# Nanobody edits against a Paraburkholderia acyl carrier protein

The target is an acyl carrier protein from Paraburkholderia: MIETAVQKAIALQFGLGDASVNLDAPLSEYDADSLDLVELVMTIEDELDIEIPDDEFGDITLGTKLAGLTGRKLVEIATKFKG

The starting nanobody, numbered sequentially along its chain, is: QVQLVESGGGLVQAGGSLRLSCAASGSGFRIKHAGWYRQAPGKERELVAAIFGASHANYADSVKGRFTISRDNAKNTVYLQMNSLKPEDTAVYYCNFFIRDTYGDYYPKERYWGKGTPVTVSS

Backbone model:
Amino acid sequence: MIETAVQKAIALQFGLGDASVNLDAPLSEYDADSLDLVELVMTIEDELDIEIPDDEFGDITLGTKLAGLTGRKLVEIATKFKG
Amino acid sequence: QVQLVESGGGLVQAGGSLRLSCAASGSGFRIKHAGWYRQAPGKERELVAAIFGASHANYADSVKGRFTISRDNAKNTVYLQMNSLKPEDTAVYYCNFFIRDTYGDYYPKERYWGKGTPVTVSS
């Protein structure tokens, strides 16, 4: 499942253990910077066997404020590119 | 295995320029995304610039307009051109990158860090 893969990736990236990941929480709550987000998105790509285009990658990390990005948005983007 | 070597740091007067390089050793891979961090004494490490894919770049507000990140894929090298340097830019600069294998598949999900190159900007 896409939601489960995203939740797992966030938990792994930020050391949340078995805690339930709130997909609607801003990723800024974990002190993510742009490269933390790159690492997270690459984990999602690998888990789902998808490739997110460079423009969408830039939009994830540049075009929206890092403080406003959520796991829910990542689920939305991953769903768009899952074949 | 992949090793990073940062270079290009040194002592420079305020208003001056430096170009940092981060070269990755090894073969069978390409740099996909990369960035530069810096850490001043007694401060937390902060992201300075990032490049995603071929040319999509992000900068910290404190360096916008003065620093430019770029890459040379043939050399597996990422650069940081630092212009109009200020004493507050004094820090150890670290590169960090993510790679894929040559076929465009993924490489293990590890960040690769250099050892840092010190930059001192004097008044």
């Amino acid at each position: 499942m896409i939601e489960t893969a995203v939740q797992k990736a966030i938990a792994l990236q930020f050391g949340l253990g078995d805690a339930s990941v709130n997909l609607d929480a801003p990723l800024s709550e974990y002190d993510a910077d742009s490269l933390d987000l790159v690492e997270l998105v690459m984990t999602i790509e690998d888990e789902l066997d998808i490739e997110i285009p460079d423009d969408e990658f830039g939009d994830i990390t540049l075009g929206t404020k890092l403080a406003g990005l959520t796991g829910r948005k990542l689920v939305e983007i991953a769903t768009k590119f899952k074949g | 295995q992949v090793q990073l070597v940062e270079s290009g740091g040194g002592l420079v007067q305020a208003g001056g320029s430096l170009r940092l390089s981060c070269a990755a050793s090894g073969s069978g891979f390409r740099i996909k995304h990369a960035g530069w961090y810096r850490q001043a004494p007694g401060k937390e490490r902060e992201l300075v610039a990032a490049i995603f894919g071929a040319s999509h770049a992000n900068y910290a507000d404190s360096v916008k307009g003065r620093f430019t990140i770029s890459r040379d894929n043939a050399k597996n090298t990422v650069y940081l051109q630092m212009n109009s340097l200020k004493p507050e830019d004094t820090a150890v600069y670290y590169c960090n990158f993510f790679i894929r294998d040559t076929y465009g598949d993924y490489y293990p999900k590890e960040r690769y860090w250099g050892k840092g190159t010190p930059v001192t900007v004097s008044s």

All structures here are modelled, and every effect on binding is predicted from them rather than measured.

## The CDR1 and CDR2 surface

Step 1 combines His33→Trp, Ala50→Asn and His56→Gln in the nanobody. His33, in CDR1, rests against target Val38, Met42 and Phe57, while the two CDR2 residues have no regular partner. The predicted interaction loses strength against the parent sequence. No reliable binding mode emerges. Tryptophan may be too large for that hydrophobic patch, but any of the edits could be responsible.

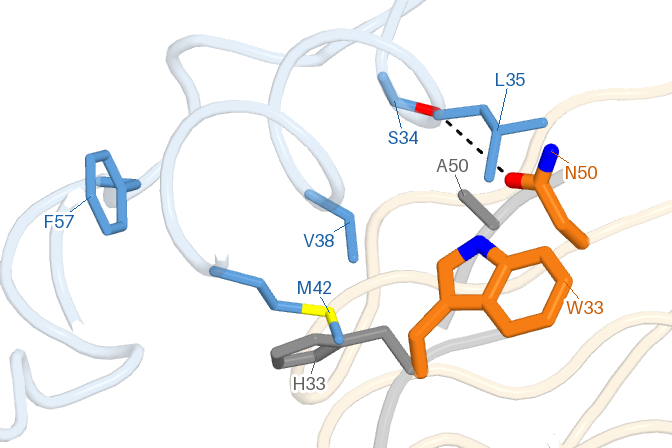
His33→Trp and Ala50→Asn near target Leu35, Val38, Met42 and Phe57, with old side chains gray, new ones orange and target residues blue. Dashes in these pictures mark polar contacts in a single prediction; a bond that most other predictions lack is treated as absent in the text.

Step 2 makes Ala50→Arg alone, at a position still without a steady contact. The expected consequence for complex formation is a large loss, with no dependable placement on the target. Position 50 probably has little room for a long, charged side chain, which would also fit the asparagine result.

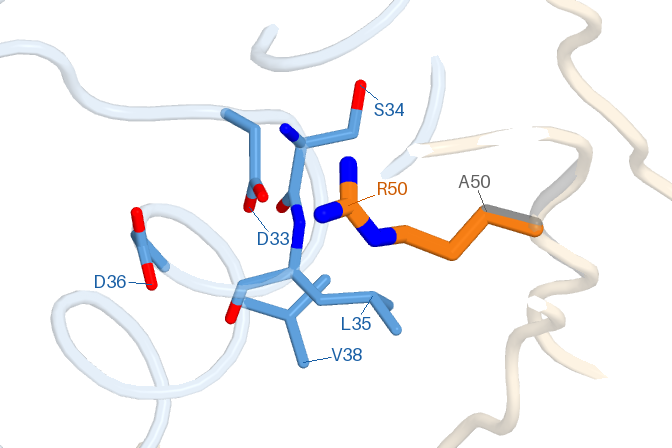
Ala50→Arg, overlaid on the earlier pose beside target Asp33, Ser34 and Leu35.

Step 3 tries Ala54→Glu and His56→Ile in CDR2, with Glu110→Gly in CDR3. Only Ala54 reaches the target, grazing its Asp54. This variant is predicted to be a better binder and becomes the parent sequence. None of the new residues makes a steady contact. Elsewhere, nanobody Phe52 picks up target Ser34 and Leu35, and nanobody Lys32 loses its salt bridge to target Glu51, so the benefit may be indirect.

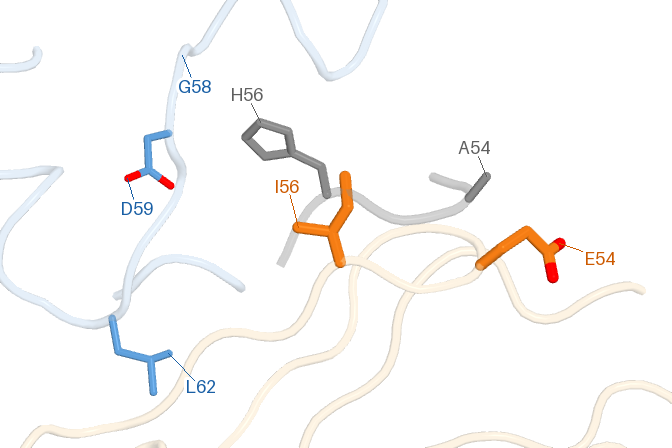
His56→Ile and Ala54→Glu near target Gly58, Asp59 and Leu62.

## Around the target's Leu35 helix

Step 4 pairs Tyr59→Trp with Phe98→Tyr. Tyr59, in CDR2, has no lasting contact, whereas Phe98, in CDR3, covers target Leu35, Val38, Glu39 and Met42. The pair is predicted to be strongly affinity-lowering, and its orientation is uncertain. Burying a hydroxyl on this mostly nonpolar helix face could be costly, though the tryptophan may contribute.

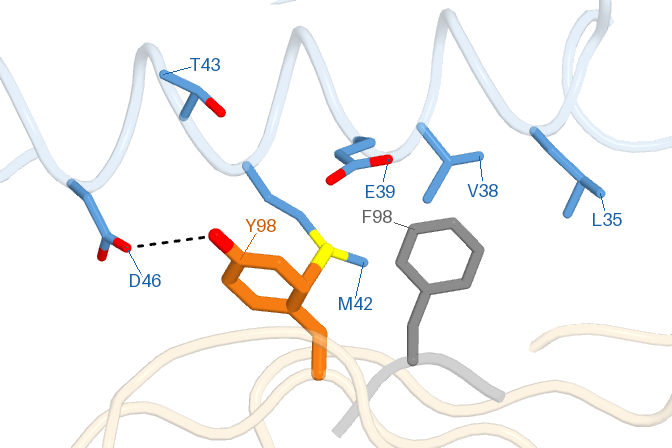
Phe98→Tyr facing target Leu35, Val38, Glu39 and Met42.

Step 5 brings Gly35→Val in CDR1, plus Asn96→Arg and Gly110→Ala in CDR3. Gly35 and Asn96 only brush target Leu35, and Gly110 has no steady partner. The modelled interaction keeps about the strength of the parent sequence, which stays in place. Arg96 lies against target Leu35 and forms a salt bridge with target Glu39. However, the pose shifts: framework Arg45 pairs with target Asp33, while framework Tyr37 loses its hydrogen bond there. The gains and losses seem to cancel.

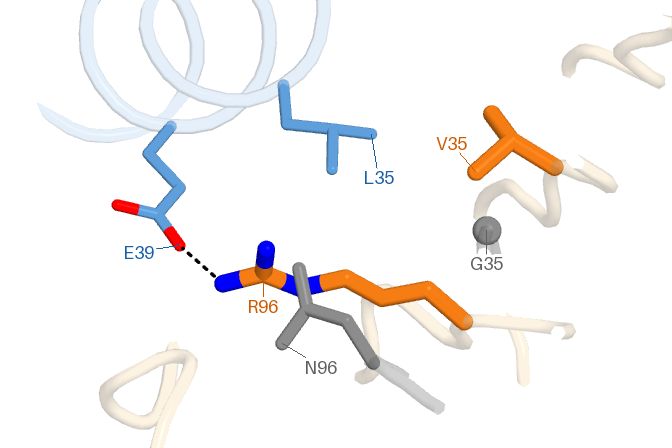
Asn96→Arg and Gly35→Val beside target Leu35 and Glu39.

Step 6 makes Phe52→Arg, Tyr59→Phe and Arg100→Leu. Phe52 lies on target Ser34, Leu35 and Val38, and the other two have no stable contact in this model. The computed effect on complex formation is a large loss, without a convincing bound arrangement. A charge against leucine and valine is a plausible cause, although it is not tested alone.

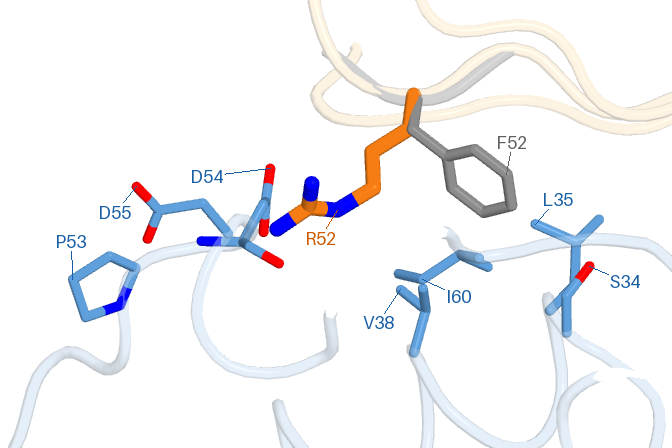
Phe52→Arg, overlaid on the earlier pose near target Ser34, Leu35, Val38 and Asp54.

Step 7 combines Phe52→Asp, Phe98→Tyr and Gly110→Glu. Both phenylalanines touch target Leu35 and Val38, and Gly110 stays clear. This variant is expected to bind far worse than the parent sequence, and it cannot be placed reliably. It makes two hydrophobic contacts more polar and adds negative charge against an acidic target, and either could hurt.

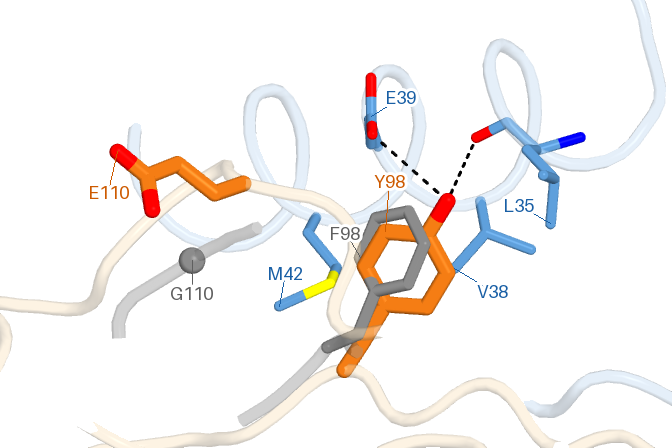
Phe98→Tyr and Gly110→Glu, with target Leu35, Val38, Glu39 and Met42.

Step 8 makes only Phe98→Ile, replacing the ring that spans target Leu35, Val38, Glu39 and Met42. The edit is predicted to enhance affinity and is carried forward. Ile98 keeps target Leu35, Glu39 and Met42 but gives up Val38, and nanobody Phe52 leaves target Leu35. Lost contacts do not explain a gain, but a compact, branched side chain may let the surfaces seat more comfortably.

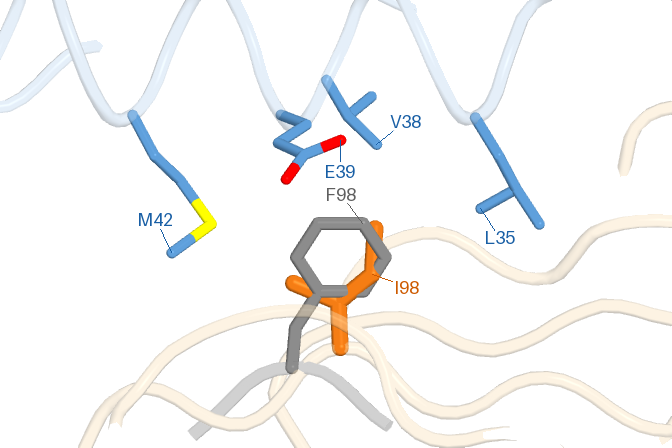
Phe98→Ile against target Leu35, Val38, Glu39 and Met42.

## The loops and the target's acidic residues

Step 9 tries Gly53→Asp, Ile98→Trp and Arg111→His. Gly53, in CDR2, skims target Asp54, and Ile98 sits on the helix face. Arg111, in CDR3, leans on target Leu35 and forms salt bridges with target Asp36 and Glu39. The predicted interaction loses a great deal of strength, and no trustworthy pose remains. Each edit is suspect: an acid beside an acid, a bulky ring where isoleucine fits, and a shorter, mostly neutral replacement for arginine.

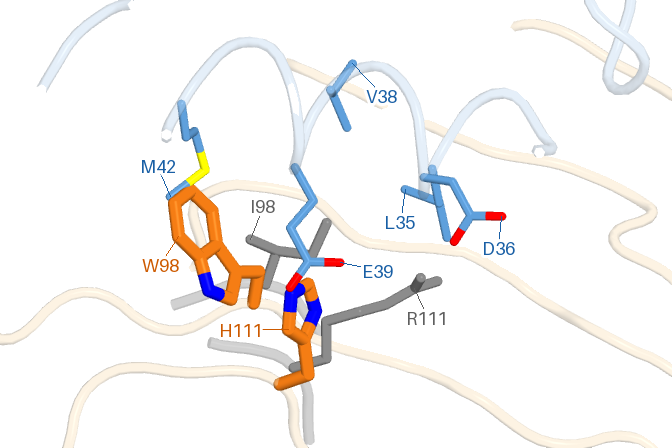
Ile98→Trp and Arg111→His, overlaid on the earlier pose by target Leu35, Asp36, Glu39 and Met42.

Step 10 is Arg100→Tyr. In the current parent sequence, this CDR3 arginine lies along target Met42 and pairs with target Glu45 and Asp46. The predicted result for complex formation is a loss. Tyr100 finds no steady partner, and nanobody Leu47 loses a backbone hydrogen bond to target Thr64. A neutral ring presumably cannot replace arginine's charge and reach.

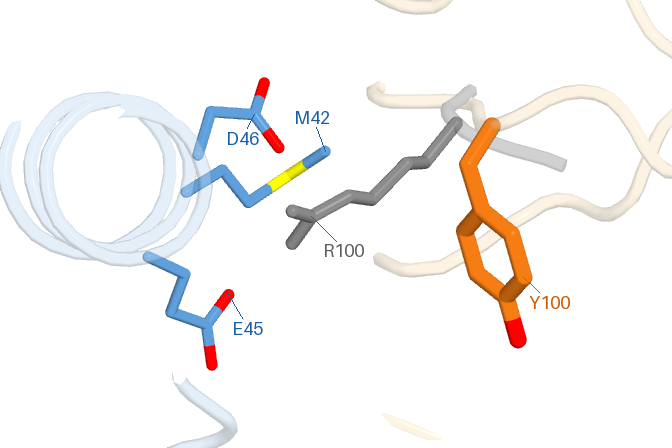
Arg100→Tyr near target Met42, Glu45 and Asp46.

Step 11 is Lys109→Ile, at a CDR3 lysine that forms a salt bridge with target Asp46. The variant is modelled as a much worse binder, with no well-defined complex. In this background, the charge pair may help hold the loop on the target.

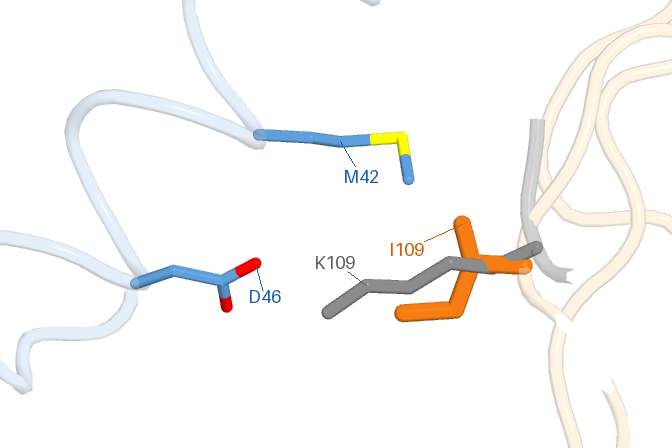
Lys109→Ile, overlaid on the earlier pose near target Met42 and Asp46.

## CDR2 by the target's Gly63 loop, and the neighboring CDRs

Step 12 combines Phe52→Leu, Asn58→Asp and Lys109→Ile. Phe52 touches target Ser34, Val38 and Phe57. Asn58, in CDR2, hydrogen-bonds to target Ser34, Thr61 and the Gly63 backbone, and Lys109 still pairs with target Asp46. The combination is predicted to enhance affinity and becomes the parent sequence.

Leu52 keeps target Val38, Asp58 hydrogen-bonds to target Ser34 and nestles against target Gly63 and Thr64, and Ile109 settles on target Met42 and Thr43. The same isoleucine was predicted to be very costly alone, so the CDR2 edits may adjust the fit enough for hydrophobic contact to replace the salt bridge. Their separate contributions are unknown.

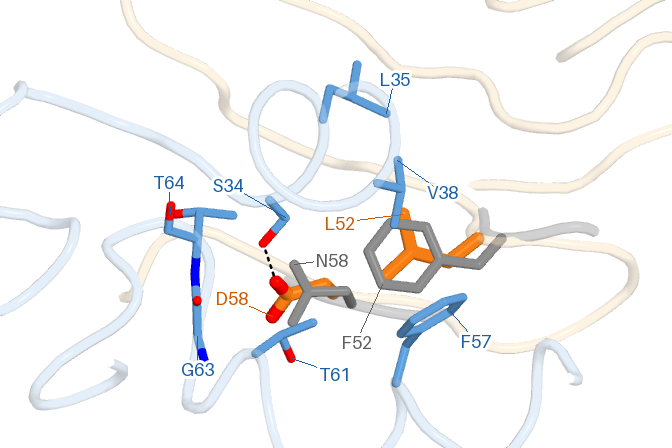
Asn58→Asp and Phe52→Leu among target Ser34, Val38, Phe57, Thr61, Gly63 and Thr64.

Step 13 makes Arg30→Ser in CDR1 and Ile99→Val in CDR3, where neither old residue has a steady contact. The computed interaction gains strength, and both edits are kept. Ser30 still has no partner, and Val99 only grazes target Met42, so the contacts leave the gain unexplained.

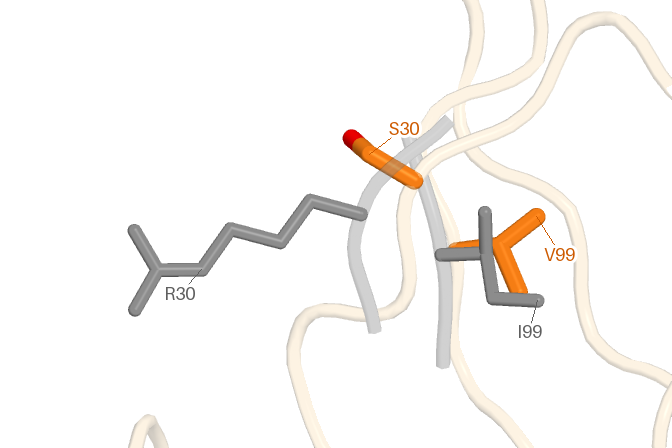
Ile99→Val and Arg30→Ser, with no target residue close enough to draw.

Step 14 is Asp58→Ser. The aspartate now hydrogen-bonds to target Ser34 and the Gly63 backbone while fitting against target Thr61, Gly63 and Thr64. The expected effect on complex formation is a large loss. Ser58 instead touches target Leu62 and bonds to its backbone, and an added salt bridge from nanobody Arg100 to target Glu45 does not compensate. Serine is probably too short to link the target's helix and loop.

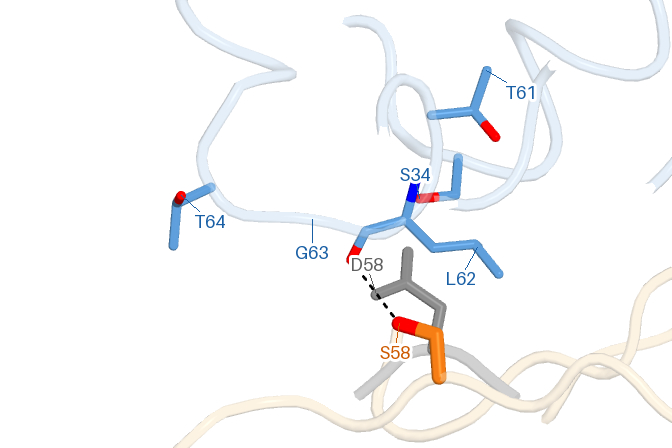
Asp58→Ser near target Ser34, Thr61, Leu62, Gly63 and Thr64.

Step 15 tries Gly35→Pro, Asp58→Gly and Ile98→Leu. Gly35 brushes target Leu35, Asp58 holds the hydrogen bonds just described, and Ile98 meets target Leu35, Glu39 and Met42. The variant is predicted to bind far worse and has no credible docking position. Glycine removes the hydrogen-bonding side chain, and proline could distort the nanobody's strand, so little can be concluded about leucine.

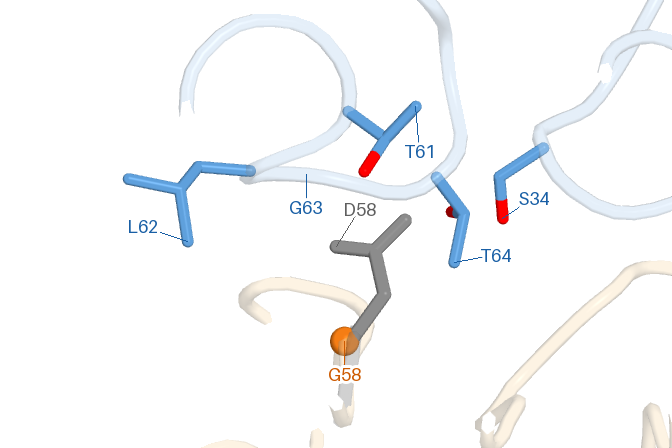
Asp58→Gly, overlaid on the earlier pose by target Ser34, Thr61, Gly63 and Thr64.

Step 16 is Ala34→Met, at a CDR1 residue in only slight contact with target Leu35. The edit is predicted to lower affinity sharply, leaving the pose unresolved. This position usually points into the nanobody's core, so added bulk may displace neighboring interface residues.

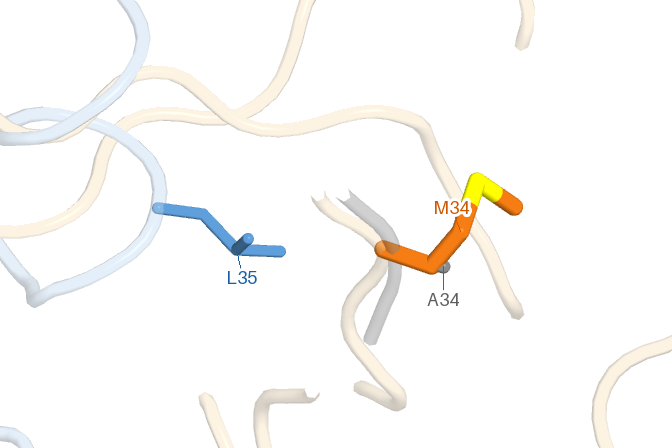
Ala34→Met, overlaid on the earlier pose near target Leu35.

Step 17 is Asp58→Trp, again replacing the link to target Ser34 and Gly63. The modelled interaction is much weaker than that of the parent sequence, with no settled binding mode. An indole cannot accept hydrogen bonds as a carboxylate does, and it probably crowds the target's loop.

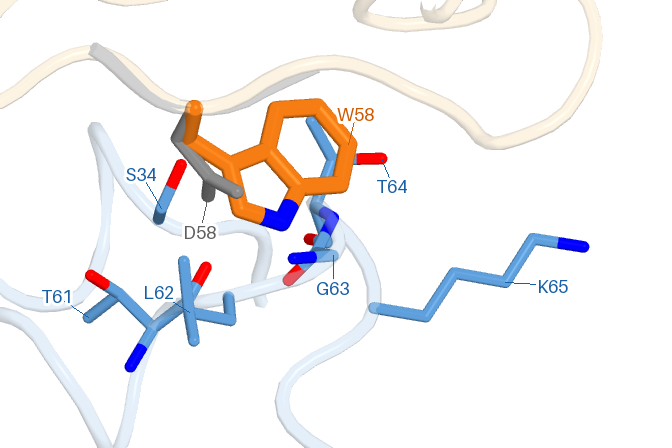
Asp58→Trp, overlaid on the earlier pose beside target Ser34 and the Thr61 to Lys65 stretch.

Step 18 combines Asp58→Asn, Tyr59→Leu and Ile98→Val. Asp58 and Ile98 have the same contacts as before, and Tyr59 lightly touches target Gly63 and Thr64. The prediction for complex formation is a large loss. Val98 keeps isoleucine's partners, but the pose shifts, Asn58 meets only target Leu62, and nanobody Leu47 and Ala50 leave target Leu35. Asparagine made good hydrogen bonds here in an earlier background, so the lost charge may not be the whole explanation.

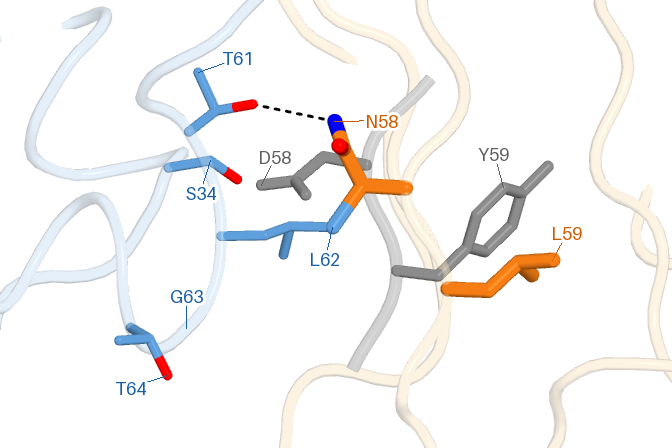
Asp58→Asn and Tyr59→Leu near target Ser34, Thr61, Leu62, Gly63 and Thr64.

## What the target wants

The best design comes from step 13. It carries the edits of steps 3, 8, 12 and 13, and is predicted to bind far better than the start, with a confidently modelled interface.

Its sequence is: QVQLVESGGGLVQAGGSLRLSCAASGSGFSIKHAGWYRQAPGKERELVAAILGESIADYADSVKGRFTISRDNAKNTVYLQMNSLKPEDTAVYYCNFIVRDTYGDYYPIGRYWGKGTPVTVSS

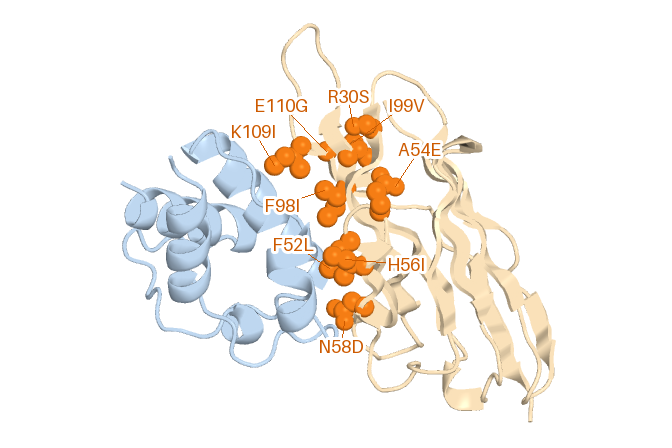
The final complex, with the target pale blue, the nanobody pale orange and side chains that differ from the start as orange spheres.

The predictions favor moderately sized nonpolar side chains over target Leu35, Val38 and Met42. Nanobody Leu47, Ala50, Leu52 and Ile98 supply them, with His33 also covering target Val38. Ile109 helps cover target Met42, but is favored only in a background with Leu52 and Asp58.

Around that patch, the models favor Arg100 facing target Asp46, Arg111 facing target Asp36 and Glu39, and Tyr37 hydrogen-bonding to target Asp33. Position 58 needs a short hydrogen-bond acceptor that reaches both target Ser34 and the Gly63 backbone, and aspartate does best in the final background.

The clearest things to avoid, from single edits, are methionine at nanobody position 34, arginine at 50, serine or tryptophan at 58, and tyrosine at 100. Charges at 52 and larger aromatics at 98 also look unfavorable, though they appear only alongside other edits.